The target was adenylate kinase from the Terrabacteria group: MTKNLILLGLPGAGKGTQAEKIIADYPMVHISTGDIFRANMKEETELGQKAKAFMDAGNLVPDEITNAMVADRLAQSDVVENGFMLDGYPRNEEQAKFLDQFLADRNDKVSATLYFQVPDQVLVDRLMNRGRADDTKDVIAHRLEVNKKANLPLVDYYENHGVLHTIDGNGELDRIYSDVKTVLDALD

The starting design was a 68-residue minibinder: EEKMSAKEILKALEKQKKYYIYELKQGLVNKKLSPEEFDEIFDYLYFLFLAIKALEEEIKEEEEEEKQ

The two are predicted to dock like this:
């Protein structure tokens, strides 16, 4: 019936472009971590105020706050009725376990995780071409190495739960989306 | 081709972190950022935090090994 999707991939892997194509053809609500944080901070919710304090201090927001914000968003009627496509969450295994428990308590589950895989050198080239401030090759390479290591336990988690679908993210956008559609249309 | 040291990379990452924290705060107050831009920068900032933490640990370990 409804589909609950997770998008995974390193920076530069093309998730955003594919997310736009998916929401054009499927009813899932696109939910990004940034939108959730922005809304809570602008509305000055209790969670938003706590998150802002960590950000103002230059610190990463603790998982407890992030998990609570995501849970509040997923409980809203638009998501309950149409399913979700989460982008930027979960980002670690502990968040993934929280999400699975939250869904299980509601007699629901993750339907599929789309893991967009792109060779490291292609990612470096794409990020170099973006031209962000102080982004040298060494800085980009370090960020990617750290993010790959952080991403591996999460990928393993979803593979072990039987919902990981690896998408070759290198190549033509229409071919990549065709592969995505094949996965999504095979879900019941 | 000259390779940056771990401390030089850390300095660049810290500068990026300060810059993007400022950008997000302005986006909340001054509406200078579209929602899409806010989301992209927020995501980027998360990966900066991870990269900084990892590099600080690497530098600390190297300095402790040099003292032995």
């Amino acid at each position: 019936m409804t589909k609950n999707l997770i998008l995974l991939g390193l920076p530069g892997a093309g998730k955003g472009t594919q997310a736009e194509k998916i929401i054009a053809d499927y009813p899932m609500v696109h939910i990004s971590t940034g939108d959730i944080f922005r809304a809570n901070m602008k509305e000055e919710t209790e969670l938003g105020q706590k998150a802002k304090a960590f950000m103002d201090a230059g610190n990463l927001v603790p998982d407890e706050i992030t998990n609570a914000m995501v849970a509040d968003r997923l409980a809203q009627s638009d998501v309950v009725e149409n399913g979700f496509m989460l982008d930027g969450y979960p980002r670690n295994e502990e968040q993934a376990k929280f999400l699975d428990q939250f869904l299980a308590d509601r007699n629901d589950k993750v339907s599929a995780t789309l893991y967009f895989q792109v060779p490291d050198q292609v990612l470096v080239d794409r990020l170099m071409n973006r031209g962000r401030a102080d982004d040298t090759k060494d800085v980009i390479a370090h960020r990617l190495e750290v993010n790959k290591k952080a991403n591996l336990p999460l990928v393993d988690y979803y593979e072990n739960h039987g919902v990981l679908h690896t998408i070759d993210g290198n190549g033509e956008l229409d071919r990549i989306y065709s592969d995505v559609k094949t996965v999504l249309d095979a879900l019941d | 081709e000259e390779k940056m040291s771990a401390k030089e990379i850390l300095k660049a990452l810290e500068k990026q972190k300060k810059y993007y924290i400022y950008e997000l705060k302005q986006g909340l107050v001054n509406k200078k950022l579209s929602p899409e831009e806010f989301d992209e920068i927020f995501d980027y900032l998360y990966f900066l935090f991870l990269a900084i933490k990892a590099l600080e640990e690497e530098i600390k370990e190297e300095e402790e090994e040099e003292k032995q």

The binder was modelled as two helices lying across several parts of the enzyme. On one side, the target presented S32 through K42 and K52 through V61, including the nonpolar side chains F37, M41, M55, L60 and V61. On the other lay its R132–T136 loop and the helix running on from D138, with P11 and R91 also lining the site. All structures and effects on binding described here were computed, and none was measured.

## Round 1: M4Q + L48F

In the starting design, which was the first baseline, binder M4 lay against target T136, D138 and V139, while L48 only grazed R143. With M4Q + L48F, computed binding went down.

Q4 gained a hydrogen bond to T136 but left V139, and F48 settled against R143. Elsewhere, binder Q16 lost its bond to the target's A133 backbone, and binder E40 and Y44 lost contact with R132. These losses may have outweighed the gains, though neither replacement was tested alone. Both were dropped.

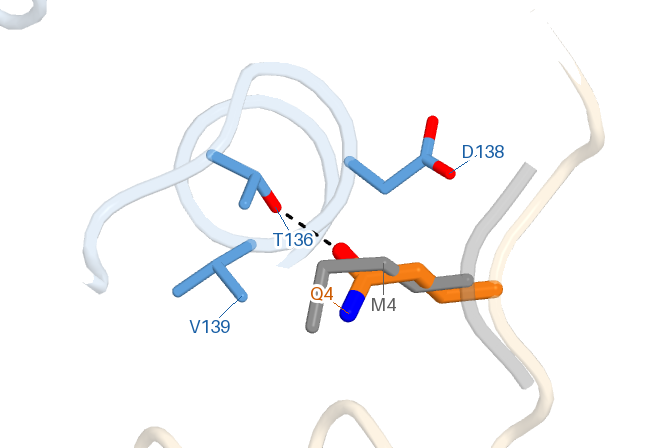
M4Q is shown with target T136, D138 and V139, with the old side chain in gray, the new one in orange and target residues in blue. The close-ups each come from a single predicted structure, whose polar contacts are dashed; the description keeps to bonds found in a majority of the models.

## Round 2: Q16F + F38E

Binder Q16 formed hydrogen bonds with target D135 and the backbone of A133 and D134. Binder F38 rested on target G34 and R38. Replacing both made the modelled interaction much weaker.

F16 touched V139, and E38 formed a salt bridge with R38, but the binder shifted and its M4 lost hold of target D138 and V139. A phenyl ring cannot reproduce glutamine's hydrogen bonds, so an anchor to the loop was probably lost, although F38E may share the blame. The baseline stood.

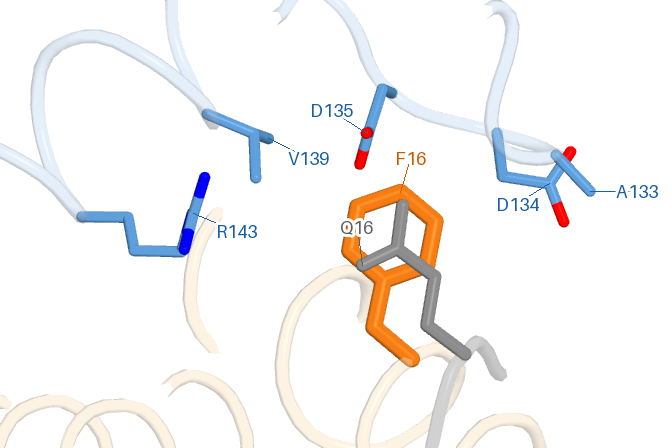
Q16F is shown with target A133, D134, D135, V139 and R143.

## Round 3: F47L

The ring of binder F47 contacted target P11 and N147. Replacing it with leucine left predicted affinity about the same.

L47 reached the same residues, suggesting that these contacts did not require an aromatic ring. The replacement was not kept.

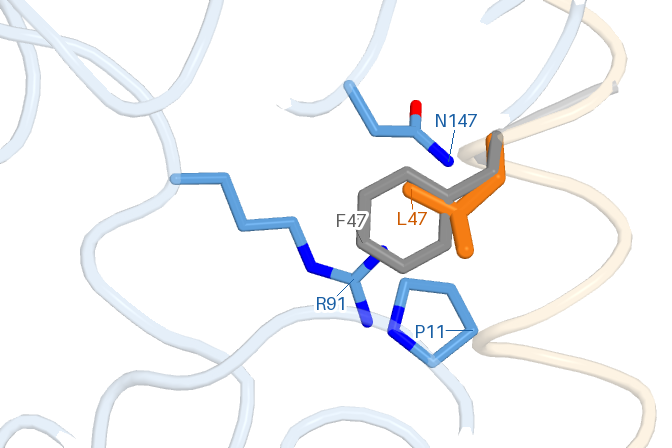
F47L is shown with target P11, R91 and N147.

## Round 4: K25Q

Binder K25 formed a salt bridge with target D56. The K25Q design was expected to be a stronger binder, and it became the baseline.

Q25 held D56 through a neutral hydrogen bond. Binder L28 also gained contact with target K52, and binder E40 paired with target R130. The shorter, uncharged side chain may have let the helix sit more comfortably near K52. A salt bridge need not be worth more than a hydrogen bond, since water competes well for charged groups.

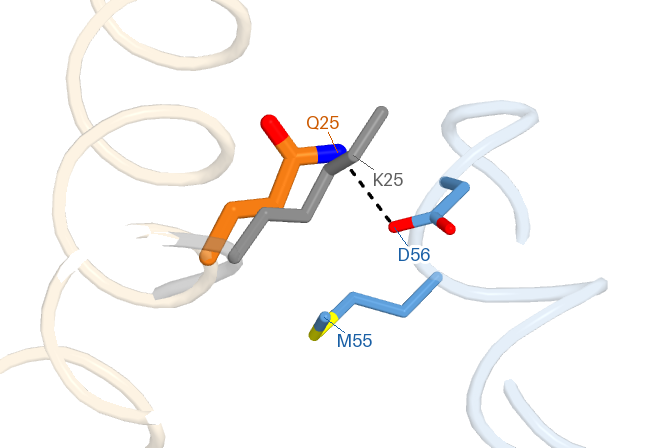
K25Q is shown with target M55 and D56.

## Round 5: D39S + F42W

Binder D39 hydrogen-bonded to target S32 and the G34 backbone, but sat near the like charge of D87. Binder F42 lay against T33, G34 and F37. Computed binding went up with D39S + F42W, and both were carried forward.

S39 preserved the bond to S32 without bringing a negative charge near D87. W42 gave up T33, kept G34 and F37, and extended to M41, M55 and V61. Relief of repulsion and fuller coverage of a hydrophobic patch were both plausible causes, and this round could not separate them.

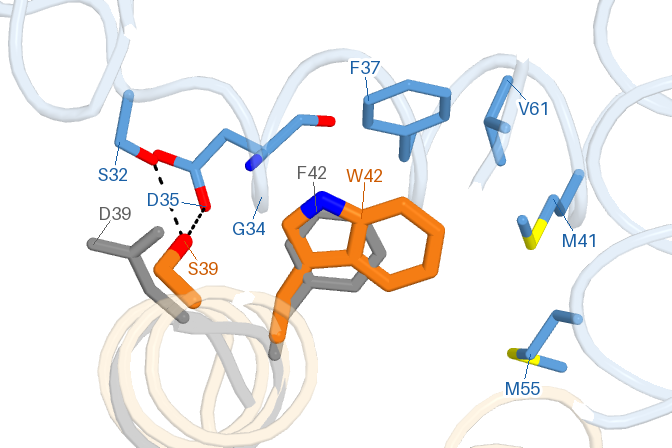
F42W and D39S are shown with target S32, G34, D35, F37, M41, M55 and V61.

## Round 6: Y46H

Binder Y46 leaned on target L60 and R91. With histidine in its place, the modelled interaction was essentially unchanged.

H46 retained both contacts, so the smaller ring apparently covered enough of this surface. The baseline kept tyrosine.

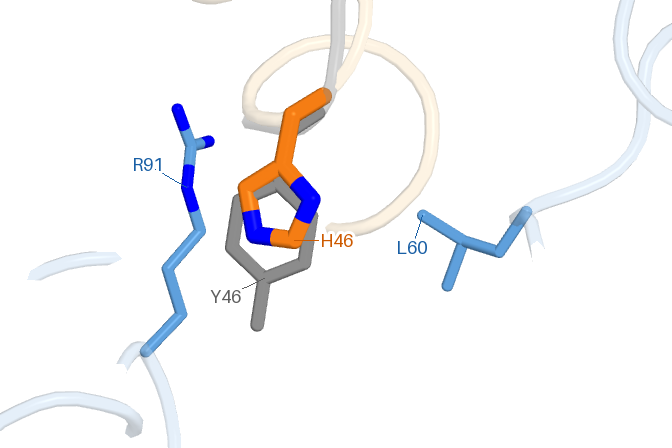
Y46H is shown with target L60 and R91.

## Round 7: F38S + Y44R

Binder F38 lay along target R38, while Y44 both rested against and hydrogen-bonded to R143. Predicted affinity was far lower after F38S + Y44R, and the pair was discarded.

S38 scarcely reached the target. R44 lost the R143 contacts and placed a positive charge near target R130. Aromatic rings can lie favorably against arginine side chains, and removing two such rings while adding repulsion probably explained the drop. Both designs lacking F38 fared poorly, but each carried a second replacement.

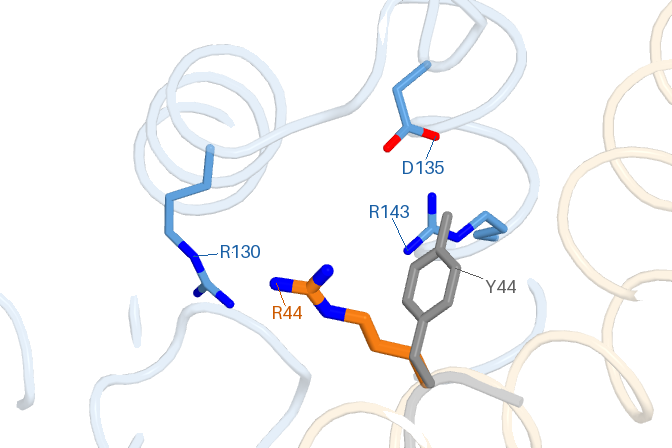
Y44R is shown with target R130, D135 and R143.

## Round 8: A51S

The small side chain of binder A51 touched target R143. Changing it to serine made little difference to computed binding.

S51 made a backbone hydrogen bond to H142, while the binder lost contact with target P11, V139 and V146 at other positions. Gains and losses may have cancelled, and alanine stayed.

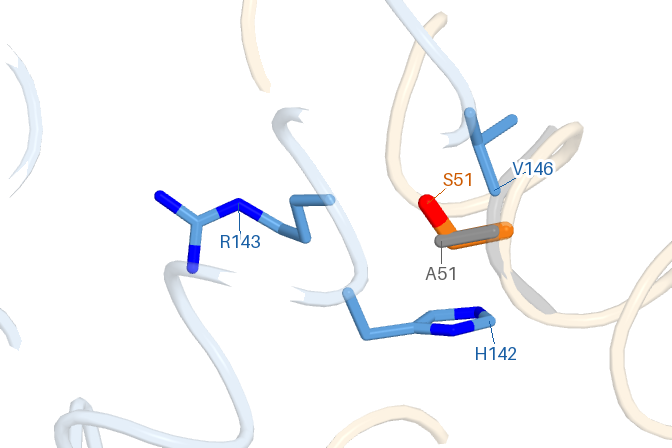
A51S is shown with target H142, R143 and V146.

## Round 9: F47D + F49I

Binder F47 now touched target P11, R91 and N147, and F49 covered G58, N59 and L60. Together, F47D + F49I were expected to help, and they entered the baseline.

D47 formed a salt bridge with R91 and a hydrogen bond with N147, while I49 kept its predecessor's partners. Position 47 faced polar groups that neither phenylalanine nor leucine could bond with, so a carboxylate plausibly suited it better. A contribution from I49 could not be excluded.

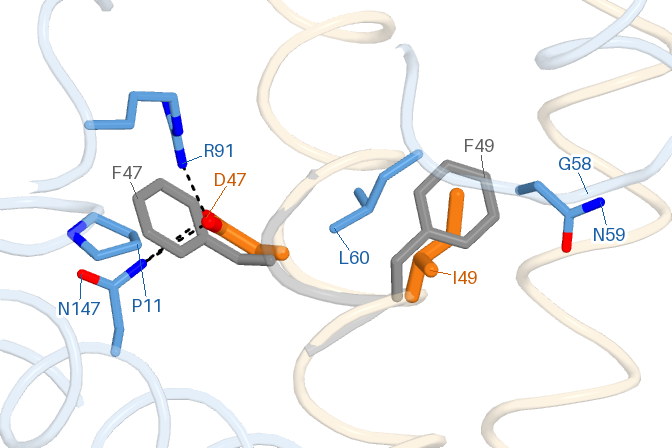
F47D and F49I are shown with target P11, G58, N59, L60, R91 and N147.

## Round 10: Y46H

Y46H was tried on the new baseline, where binder Y46 still contacted target L60 and R91. Predicted affinity again held steady.

This time H46 added a hydrogen bond to R91. That arginine already paired with binder D43 and D47, so another polar partner may have offered little. The replacement was not adopted.

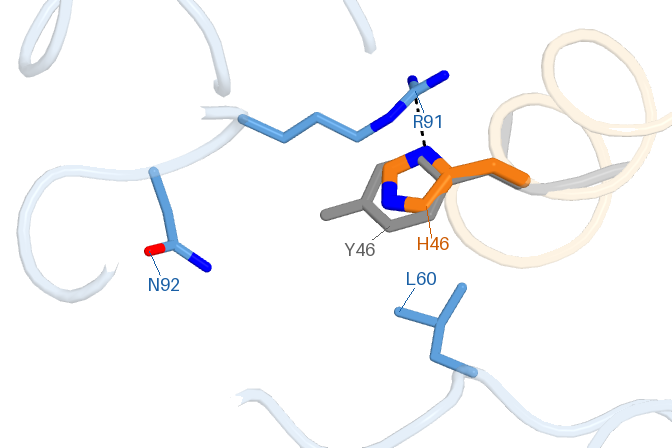
Y46H is shown with target L60, R91 and N92.

## Round 11: A51S

In this baseline, binder A51 touched target R143 and made a backbone hydrogen bond to H142. A51S was expected neither to help nor to hurt.

Serine preserved both contacts, though binder Y44 lost its hydrogen bond to R143. The added hydroxyl showed no bond of its own to the target, and A51 was retained.

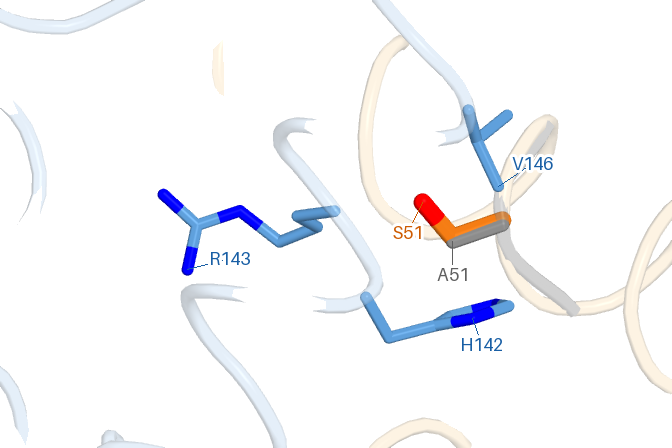
A51S is shown with target H142, R143 and V146.

## Round 12: Y46H + A54S

Binder Y46 lay against target L60 and R91, and A54 against V146. Replacing both left the modelled interaction much as before.

H46 again bonded to R91, and S54 still touched V146. Similar side chains seemed to be doing similar work, and neither was carried forward.

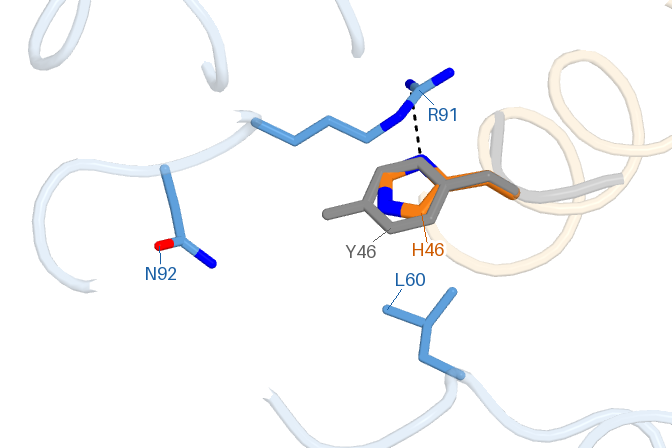
Y46H is shown with target L60, R91 and N92.

## Round 13: K17R + P35I

Binder K17 touched target G58, and binder P35 touched target R38. Computed binding hardly moved with K17R + P35I.

R17 added a hydrogen bond to the G58 backbone, while I35 contacted target D35 instead of R38. The contacts did not reveal whether the effects were small or offsetting. The baseline was unchanged.

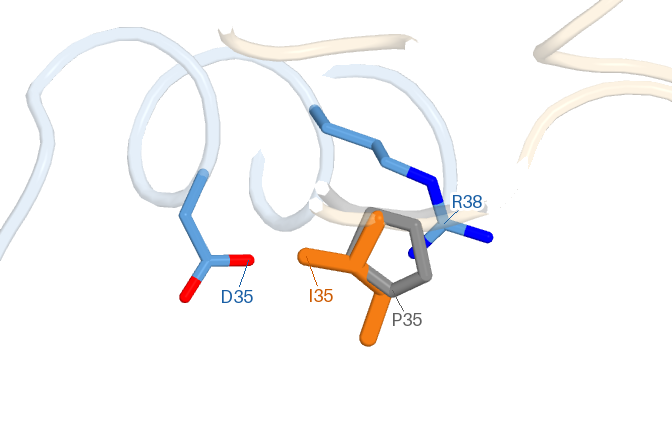
P35I is shown with target D35 and R38.

## Round 14: K11A

Binder K11 had no persistent partner on the target. The K11A design was expected to bind about as well as the baseline.

A11 also stayed clear of the target, which probably explained the lack of effect. It was not kept.

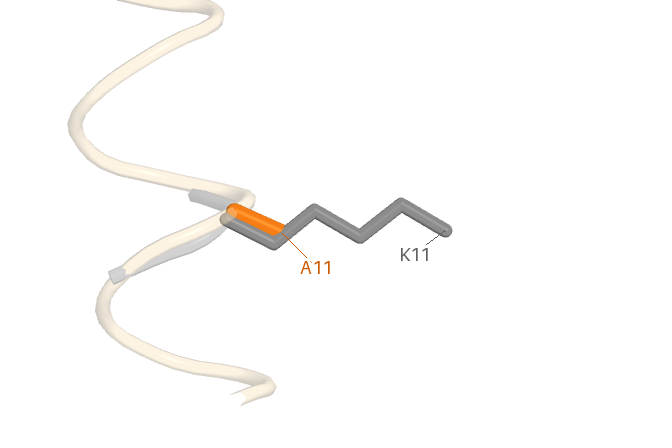
K11A is shown, with no target residue near enough to draw.

## Round 15: K67G

Binder K67, near the C terminus, made no lasting contact with the target. Predicted affinity was similar with glycine there.

G67 made no contact either. Glycine tends to destabilize helices, but this likely mattered little at the chain's end. Lysine remained.

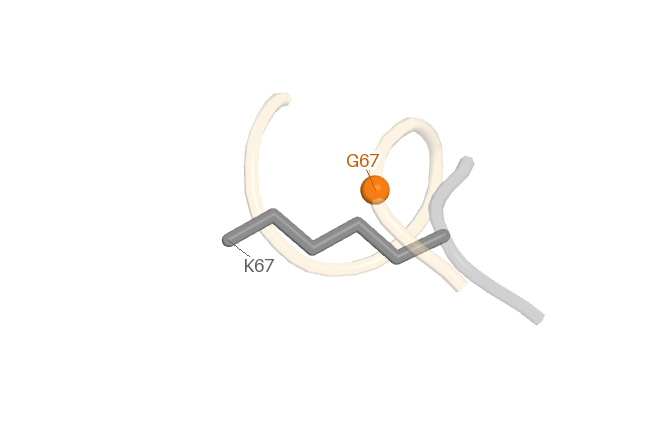
K67G is shown, with no target residue within drawing range.

## Round 16: E36K + A51S

Binder E36 lacked a regular target partner, while A51 contacted target H142 and R143. E36K + A51S brought no clear change in computed binding.

K36 formed a salt bridge with target E20. S51 kept the backbone bond to H142 but lost contact with R143, and binder Y44 lost its hydrogen bond to that arginine. The new bridge may only have balanced these losses, and the pair was set aside.

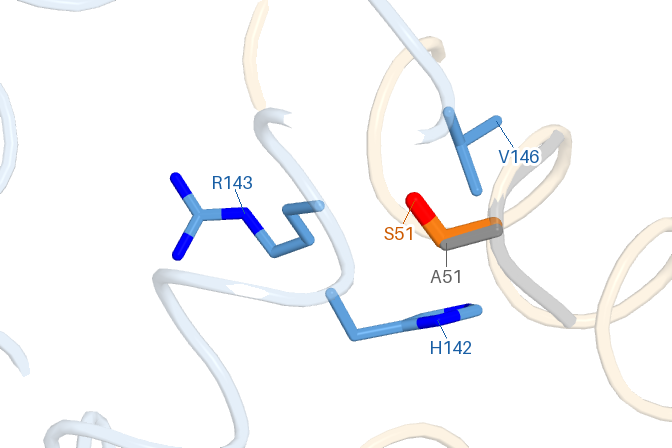
A51S is shown with target H142, R143 and V146.

## Round 17: E23K + A54S

Binder E23 did not consistently touch the target, and A54 rested on target V146. After both were replaced, the modelled interaction was about as strong as before.

K23 found no partner and S54 stayed on V146, while binder Y44 lost its hydrogen bond to target R143. The charge reversal was probably too remote to matter. Neither replacement was retained.

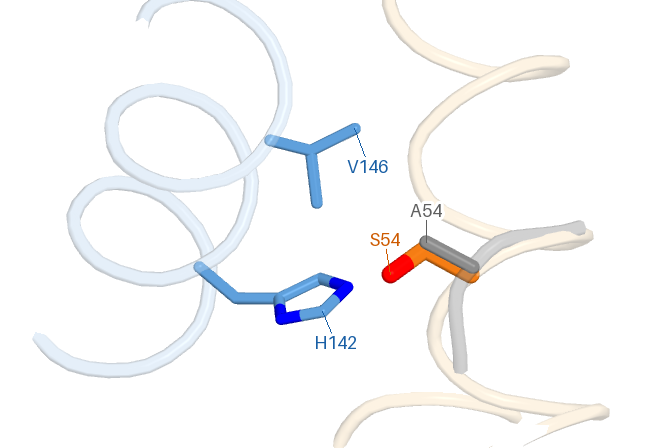
A54S is shown with target H142 and V146.

## Round 18: E36D + D43E

Binder E36 had no settled target contact, whereas D43 formed a salt bridge with target R91 and lay near the like charge of D87. Predicted affinity stayed level with E36D + D43E.

D36 remained unengaged. E43 kept the bridge, avoided D87 and hydrogen-bonded to T33, and binder E40 paired with target R132. The contacts did not explain why these apparent gains brought no benefit, and the baseline stood.

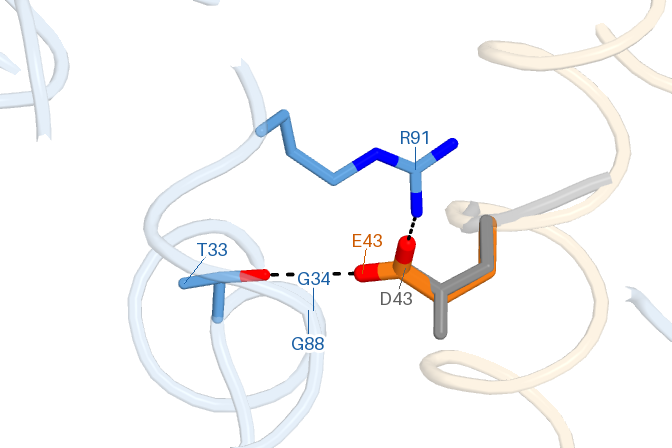
D43E is shown with target T33, G34, G88 and R91.

## The final design

The best design was the baseline established in round 9, carrying K25Q + D39S + F42W + F47D + F49I. Its interface was modelled with confidence, and its predicted affinity was far higher than that of the starting design.

Its sequence was: EEKMSAKEILKALEKQKKYYIYELQQGLVNKKLSPEEFSEIWDYLYDLILAIKALEEEIKEEEEEEKQ

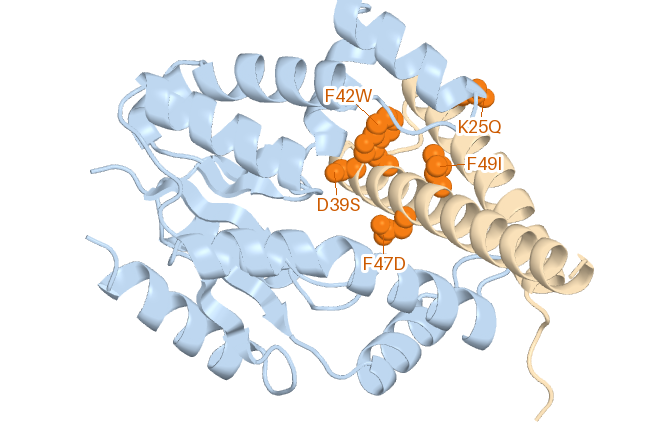
The final complex is shown with the target in pale blue, the binder in pale orange and side chains that differ from the start as orange spheres.

## What the predictions favored

The predictions favored a large aromatic side chain at binder position 42, covering target F37, M41, M55 and V61, and a nonpolar one at 49 against G58–L60. Polar contacts completed the interface: acids at 43 and 47 facing target R91, a small neutral donor at 39 facing S32, and glutamine at 25 facing D56. Of the retained replacements, only K25Q was tested alone.

The results also supported keeping binder M4 against target T136, D138 and V139, Q16 on the A133–D135 loop, and aromatic rings at 38 and 44 against target R38 and R143, although this evidence came from paired replacements. Binder position 46 accepted tyrosine or histidine, 51 and 54 accepted alanine or serine, and the changes tried away from the interface had little computed effect.

The features to avoid appeared to be a negative charge at binder position 39 near target D87, a positive charge at 44 near target R130, and any trade of the loop's hydrogen bonds for nonpolar bulk. An extra salt bridge or hydrogen bond did not by itself ensure higher predicted affinity.